The target is ribosomal RNA large subunit methyltransferase H from Flavobacteriales.

Target sequence: MKLVLLACGKTQPAQLEPLIADFSKRIKRYLPFEIIYTRDLKFKGNTDPDFMRQKEGEVLLSQLQPQDQVWILDEAGRQFTSRGFAKRLQKAMNAGPKRLVLIIGGAYGFSQEVREKADFSLSLSEMTFNHQVVRLMAVEQLYRALSILRGDPYHND

Starting binder sequence: SSERAEFESEIRYIARFFKRILPDRPLETARSPFKRVVKLQGESFGGDPEFEFSDEEIDDLLREPD

Here is the predicted structure of the unmutated complex.
Amino acid sequence: MKLVLLACGKTQPAQLEPLIADFSKRIKRYLPFEIIYTRDLKFKGNTDPDFMRQKEGEVLLSQLQPQDQVWILDEAGRQFTSRGFAKRLQKAMNAGPKRLVLIIGGAYGFSQEVREKADFSLSLSEMTFNHQVVRLMAVEQLYRALSILRGDPYHND
Amino acid sequence: SSERAEFESEIRYIARFFKRILPDRPLETARSPFKRVVKLQGESFGGDPEFEFSDEEIDDLLREPD
């Protein structure tokens, strides 16, 4: 199984890039992993938010394969303890999909079409965070879950 | 205001996150990315000065016990 983080938009703070890269390298020690950034979309200043959300959704969906297990990262999704999330990740891996794709939305959130495509909705917090900050949180939580599953020292209760 | 309190809660959560992921690094290596994150979160409130932290406040947040 390959793990894919699919992030909406490739622009992100230079200060966060080394941290995301470090956790990406750590995840790759456990399994095949890649981060896919979709192209940045440009909209006129008065563009309808629903239109922008739909266009972002189309680009996200274009990156999916028919047999992908698809998760979305959404504050209204299901929350876990660190060990609970590791267990949930193990169950997904045991099901044996070719790819598990975790989608991080853009500034405008998810379209209904993306939500319908998702097999599971994950929440890291009830709080709302900037979508580029969430990328760092996601790679760290994925690494933490994998370290728990392999019995490696990183997570402390 | 309740928006300010929500903003502060978000920033404290992020500060704890940075302290947990950089335990073996100098505080200085956490400061620049954390300050950038504070700015990004504040932009969702229209960039109002009420939703900013000073350099001293940033350093204090990174020094606070978990």
């Amino acid at each position: 199984m390959k793990l894919v983080l699919l992030a909406c938009g490739k622009t992100q703070p230079a200060q966060l890039e080394p941290l995301i890269a470090d956790f990406s390298k750590r995840i790759k020690r456990y399994l095949p992993f890649e981060i896919i950034y979709t192209r940045d979309l440009k909209f006129k200043g008065n563009t309808d938010p629903d239109f922008m959300r739909q266009k972002e959704g189309e680009v996200l969906l274009s990156q999916l394969q028919p047999q992908d297990q698809v998760w979305i990262l959404d504050e209204a999704g299901r929350q876990f303890t660190s060990r609970g999330f590791a267990k949930r990740l193990q169950k997904a891996m045991n099901a044996g999909p070719k790819r598990l794709v975790l989608i991080i939305g853009g500034a405008y959130g998810f379209s209904q079409e993306v939500r319908e495509k998702a097999d599971f909705s994950l929440s890291l917090s009830e709080m709302t965070f900037n979508h580029q900050v969430v990328r760092l949180m996601a790679v760290e939580q994925l690494y933490r879950a994998l370290s728990i599953l392999r019995g490696d020292p990183y997570h402390n209760d | 205001s309740s928006e300010r309190a929500e903003f502060e809660s978000e920033i404290r959560y992020i500060a704890r996150f940075f302290k947990r992921i950089l335990p073996d690094r100098p505080l200085e290596t956490a400061r620049s990315p954390f300050k950038r994150v504070v700015k990004l979160q504040g932009e969702s409130f229209g960039g109002d000065p009420e939703f900013e932290f000073s350099d001293e406040e940033i350093d204090d947040l990174l020094r606070e016990p978990d």

Every structure and effect on binding described here comes from computation, not experiment.

## Design 1: Y13A

Y13A removes the ring of Tyr13, which extends from the binder's first helix onto target Met127, Phe129 and Met137. The design is predicted to bind far worse than the starting binder, which is retained. No reliable bound structure emerges, so the cause is uncertain, but this interface may depend on the ring's hydrophobic contacts.

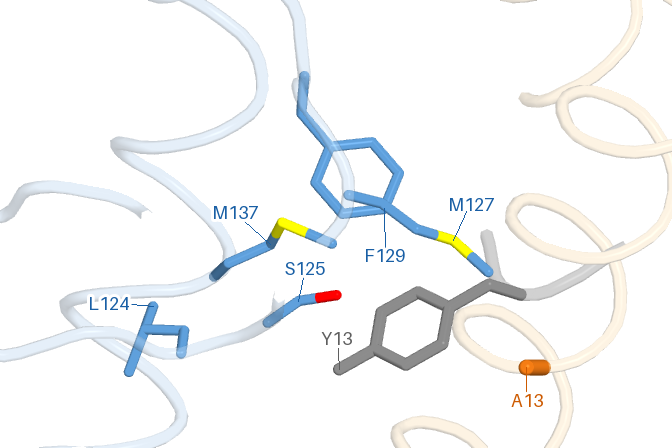
Y13A overlaid on the starting pose, with the old side chain gray, the new one orange and target residues, including Met127, Phe129 and Met137, blue. Here and below, any dashes link polar atoms that lie close in one sampled model; the text counts only contacts that most of the models share.

## Design 2: R36I/V37L

R36I/V37L alters the binder's second helix, where Arg36 meets target Pro13 and Gln15, and Val37 meets target Leu16 and Val133. The pair outperforms the start in silico and is carried forward. Both positions keep their partners, while Ile36 adds target Leu16 and Leu37 adds target Leu136. The backbone of binder Leu40 also gains a hydrogen bond to target Asn130. Fuller hydrophobic packing probably helps, though neither mutation can be credited alone.

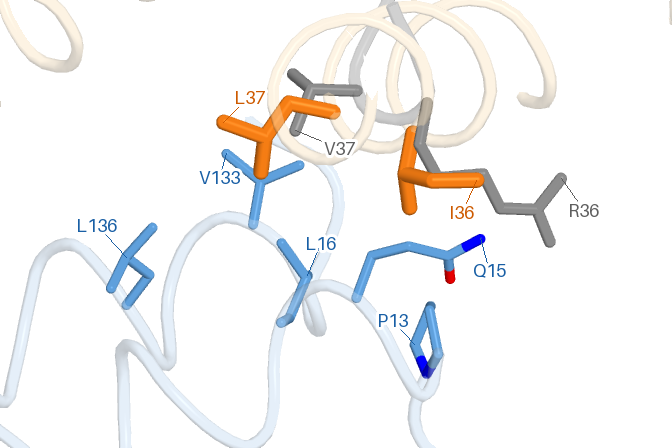
R36I/V37L beside target Pro13, Gln15, Leu16, Val133 and Leu136.

## Design 3: L40V

L40V shortens Leu40, a second-helix residue lying against target Pro13, Asn130, Gln132 and Val133. The result is a far poorer predicted binder than the best design so far. Valine reaches only Asn130, and the backbone hydrogen bond to that residue disappears. Leucine's length seems necessary to fill this site.

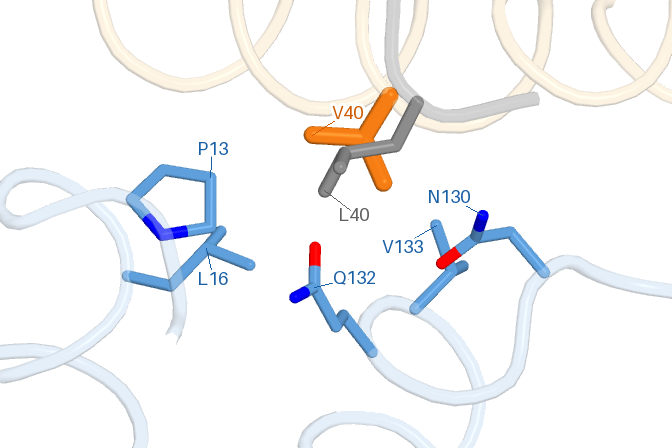
L40V among target Pro13, Asn130, Gln132 and Val133.

## Design 4: F17Y

In the binder's first helix, F17Y adds a hydroxyl to a ring that contacts target Leu136, Met137 and Glu140. In silico, it underperforms Design 2 by a wide margin. Tyrosine forms hydrogen bonds with target Glu140 and the Met137 backbone but leaves Leu136. The new bonds probably fail to repay the lost packing and the cost of stripping water from the hydroxyl.

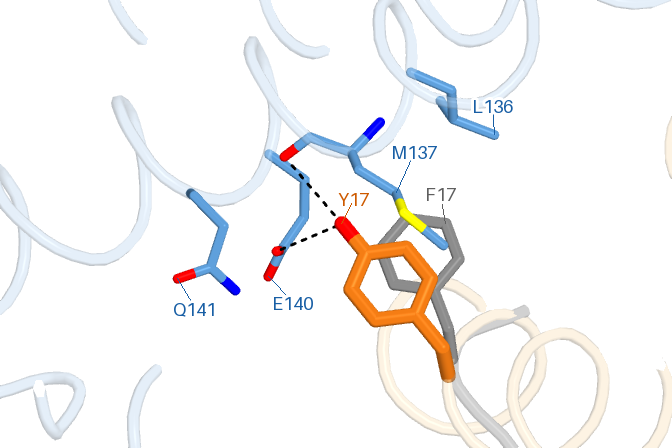
F17Y with target Leu136, Met137, Glu140 and Gln141.

## Design 5: I14T

I14T puts a smaller, polar residue in the first helix, where Ile14 rests on target Phe129 and Val133. This design is predicted to bind much worse than the best design so far. Threonine only grazes target Phe129 and Met137, and binder Ile21, Ile36 and Leu37 also lose packing. A larger nonpolar side chain here may help seat both helices.

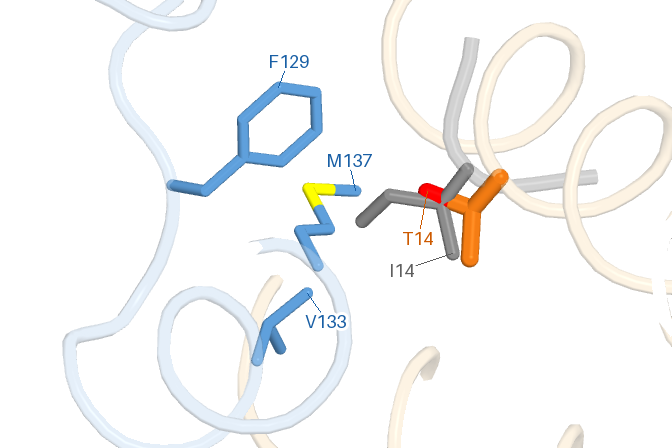
I14T near target Phe129, Val133 and Met137.

## Design 6: Y13K/R20K/I21T

Y13K/R20K/I21T changes the first helix. Binder Tyr13 covers target Met127, Phe129 and Met137, Arg20 lies near target Arg144, and Ile21 touches target Phe23, Leu136 and Glu140. The combination greatly underperforms Design 2 in silico. Of these target partners, Lys13 keeps only Met127 and Thr21 only Phe23, while Lys20 remains near the positive Arg144. Reduced hydrophobic coverage is a plausible cause, but the individual effects are unresolved.

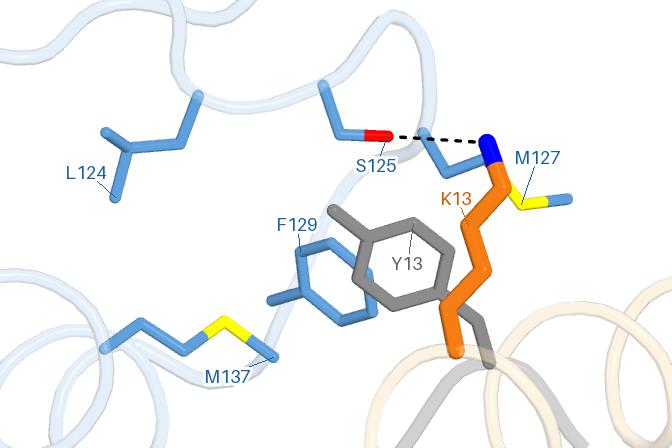
Y13K facing target Met127, Phe129 and Met137.

## Design 7: R20K

R20K alone exchanges one positive residue for another at the binder position next to target Arg144. Predicted binding is essentially unchanged, and Design 2 remains the best design so far. Lysine makes no persistent target contact. This neutrality suggests that the loss in Design 6 comes mainly from Y13K, I21T or both.

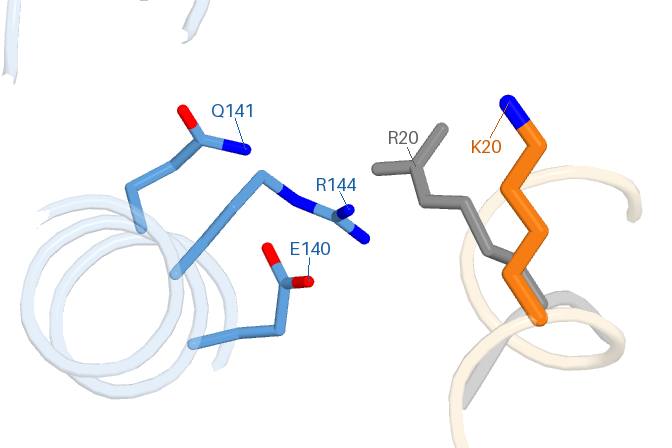
R20K with target Glu140, Gln141 and Arg144.

## Design 8: L40H

L40H introduces a polar ring where binder Leu40 meets target Pro13, Asn130, Gln132 and Val133. It yields a much poorer predicted binder than Design 2. Histidine preserves the backbone hydrogen bond and the other contacts but misses target Val133. The hydrogen bond thus appears insufficient without a well-fitting nonpolar side chain.

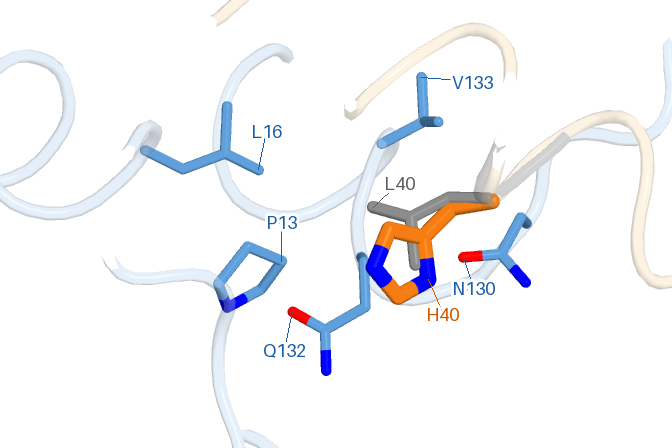
L40H among target Pro13, Asn130, Gln132 and Val133.

## Design 9: I36L

I36L moves the branch point of binder Ile36, which sits against target Pro13, Gln15 and Leu16. The design is predicted to bind worse than the best design so far. Leu36 does not reach target Leu16, and its neighbor Leu37 loses target Leu16 and Val133. Because the two isomers are similarly hydrophobic, shape is the likely explanation.

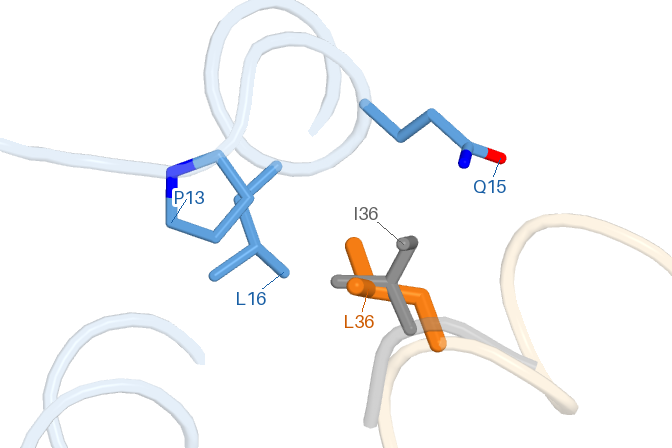
I36L beside target Pro13, Gln15 and Leu16.

## Design 10: P26S/L40V

P26S/L40V replaces a binder loop proline that has no stable target partner and again shortens Leu40, next to target Pro13, Asn130, Gln132 and Val133. The pair underperforms Design 2 in silico and is dropped. Ser26 gains no lasting contact. Val40 holds target Asn130, Val133 and the backbone hydrogen bond this time, but lacks Pro13 and Gln132, again suggesting that valine cannot span the site.

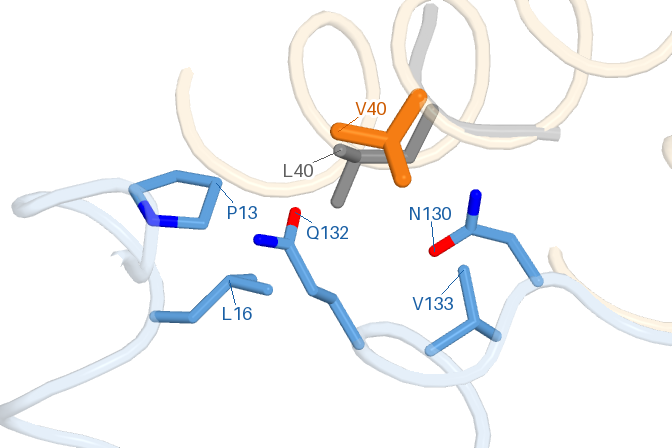
L40V with target Pro13, Leu16, Asn130, Gln132 and Val133.

## Design 11: L22Q

L22Q makes a polar substitution in the binder loop after the first helix, where Leu22 touches target Leu19. It is a better predicted binder than Design 2 and becomes the best design so far. Glutamine maintains the contact with Leu19, while binder Phe18 loses its own. These contacts do not explain the gain.

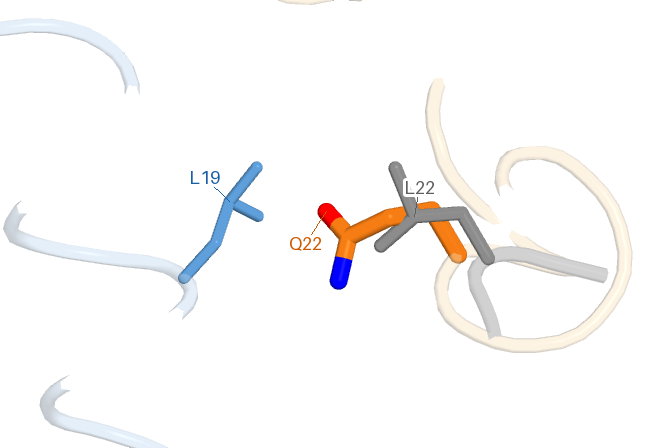
L22Q next to target Leu19.

## Design 12: I14L/E64R

I14L/E64R reshapes binder Ile14, which contacts target Phe129 and Val133, and reverses the charge of a loop residue with no regular target contact. The design performs about as well as Design 11 in silico and is not adopted. Leu14 keeps both partners, although binder Tyr13 loses target Met137. Given the threonine result, size and hydrophobicity seem to matter more than branching at position 14.

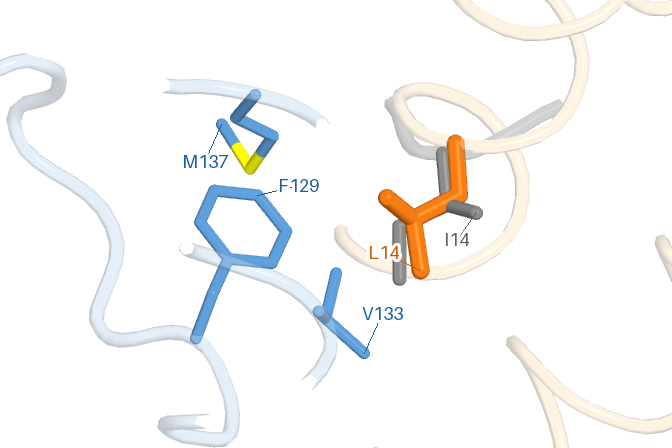
I14L near target Phe129, Val133 and Met137.

## Design 13: R20I

R20I removes the binder's positive charge beside target Arg144. The resulting design is predicted to bind worse than the best design so far. Isoleucine only brushes target Glu140, Arg144 and Tyr154, and binder Leu40 loses its hold on target Asn130 and Val133. Any relief of repulsion is apparently outweighed; since lysine is tolerated, a long, charged side chain may suit this polar site.

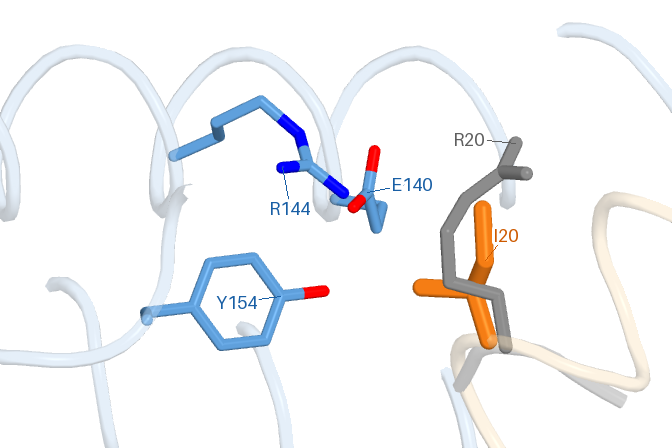
R20I with target Glu140, Arg144 and Tyr154.

## Design 14: E10D/Y13E/L40N

E10D/Y13E/L40N involves both binder helices. Glu10 skims target Met127, Thr128 and Phe129, Tyr13 covers target Met127, Phe129 and Met137, and Leu40 meets target Pro13, Asn130, Gln132 and Val133. This is a far poorer predicted binder than Design 11. Asp10 remains peripheral, Glu13 loses target Met137, and Asn40 retains only target Gln132 and the backbone hydrogen bond. Polar groups on hydrophobic surfaces probably contribute, though no single mutation can be blamed.

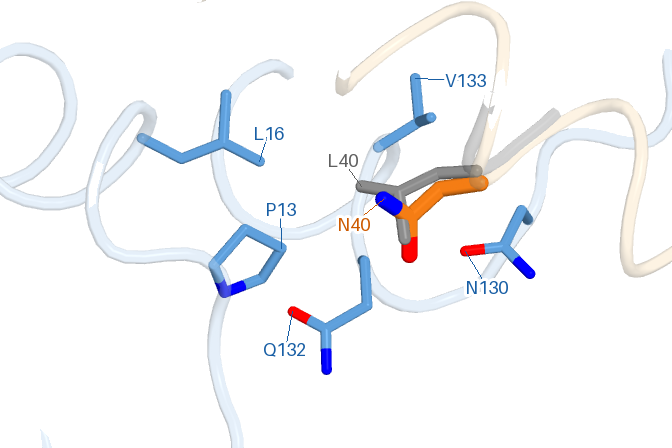
L40N among target Pro13, Asn130, Gln132 and Val133.

## Design 15: E10S/S32H

E10S/S32H changes two marginal binder contacts: Glu10 with target Met127, Thr128 and Phe129, and second-helix Ser32 with target Gln15. Predicted binding is about level with Design 11, which is retained. Ser10 settles against target Phe129, and His32 forms a hydrogen bond with target Gln15. Binder Leu37 loses target Val133, however, possibly cancelling these additions.

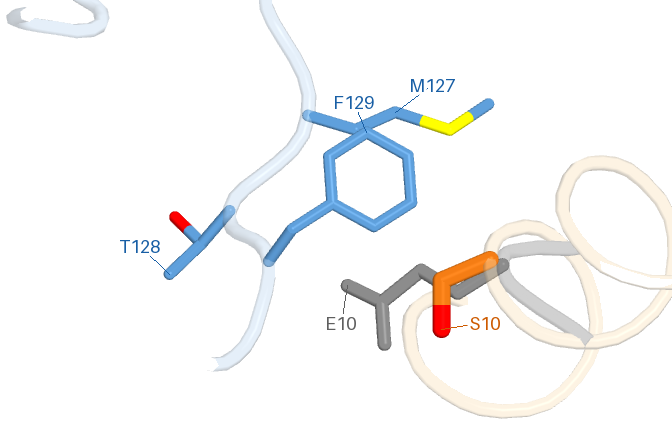
E10S beside target Met127, Thr128 and Phe129.

## Design 16: Y13A/S44N/D48G

Y13A/S44N/D48G removes the binder ring covering target Met127, Phe129 and Met137, and replaces second-helix Ser44 and loop residue Asp48, neither of which consistently touches the target. The design outperforms the best design so far in silico, and all three mutations are kept.

Ala13 still contacts target Met127 and Phe129, while Gly48 has no stable partner. Asn44 forms hydrogen bonds with target Asn130 and the Thr128 backbone, and binder Arg20 gains a salt bridge to target Glu140. These polar links may compensate for the missing ring, whose removal is so costly in Design 1. The mutations are not separated, however, and the inherited changes may also matter.

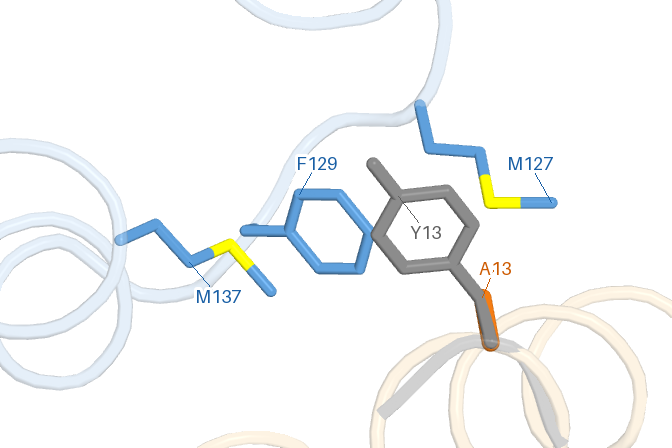
Y13A facing target Met127, Phe129 and Met137.

## Final design and target preferences

The best design overall is Design 16, which carries Y13A/L22Q/R36I/V37L/S44N/D48G. It is predicted to bind far better than the start, with a confidently modelled interface.

Final binder sequence: SSERAEFESEIRAIARFFKRIQPDRPLETARSPFKILVKLQGENFGGGPEFEFSDEEIDDLLREPD

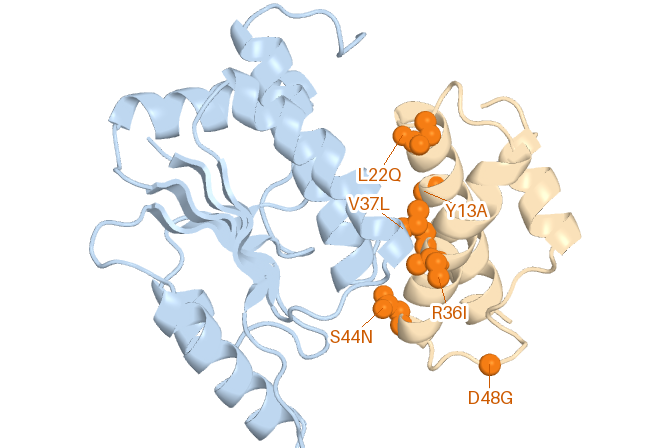
The final complex, with the target pale blue, the binder pale orange and side chains that differ from the start as orange spheres.

The predictions favor a closely fitted hydrophobic face across two binder helices. The first supplies isoleucine or leucine at position 14 for target Phe129 and Val133, phenylalanine at 17 for target Leu136 and Met137, and isoleucine at 21 for target Phe23 and Leu136. The second places Ile36 against target Pro13 and Gln15, Leu37 against target Leu16 and Val133, and Leu40 across target Pro13, Asn130, Gln132 and Val133.

Around this face, the favored design is polar. Binder Gln41 and Asn44 form hydrogen bonds with target Thr128 and Asn130, Arg20 pairs with target Glu140, and glutamine is preferred to leucine at binder position 22.

The predictions argue against polar replacements at binder positions 14, 17 and 40, even when they add hydrogen bonds, and against valine at 40, leucine at 36 and isoleucine at 20. Position 13 depends on context: alanine is accommodated in the final combination, but every other design lacking the tyrosine is predicted to bind far worse.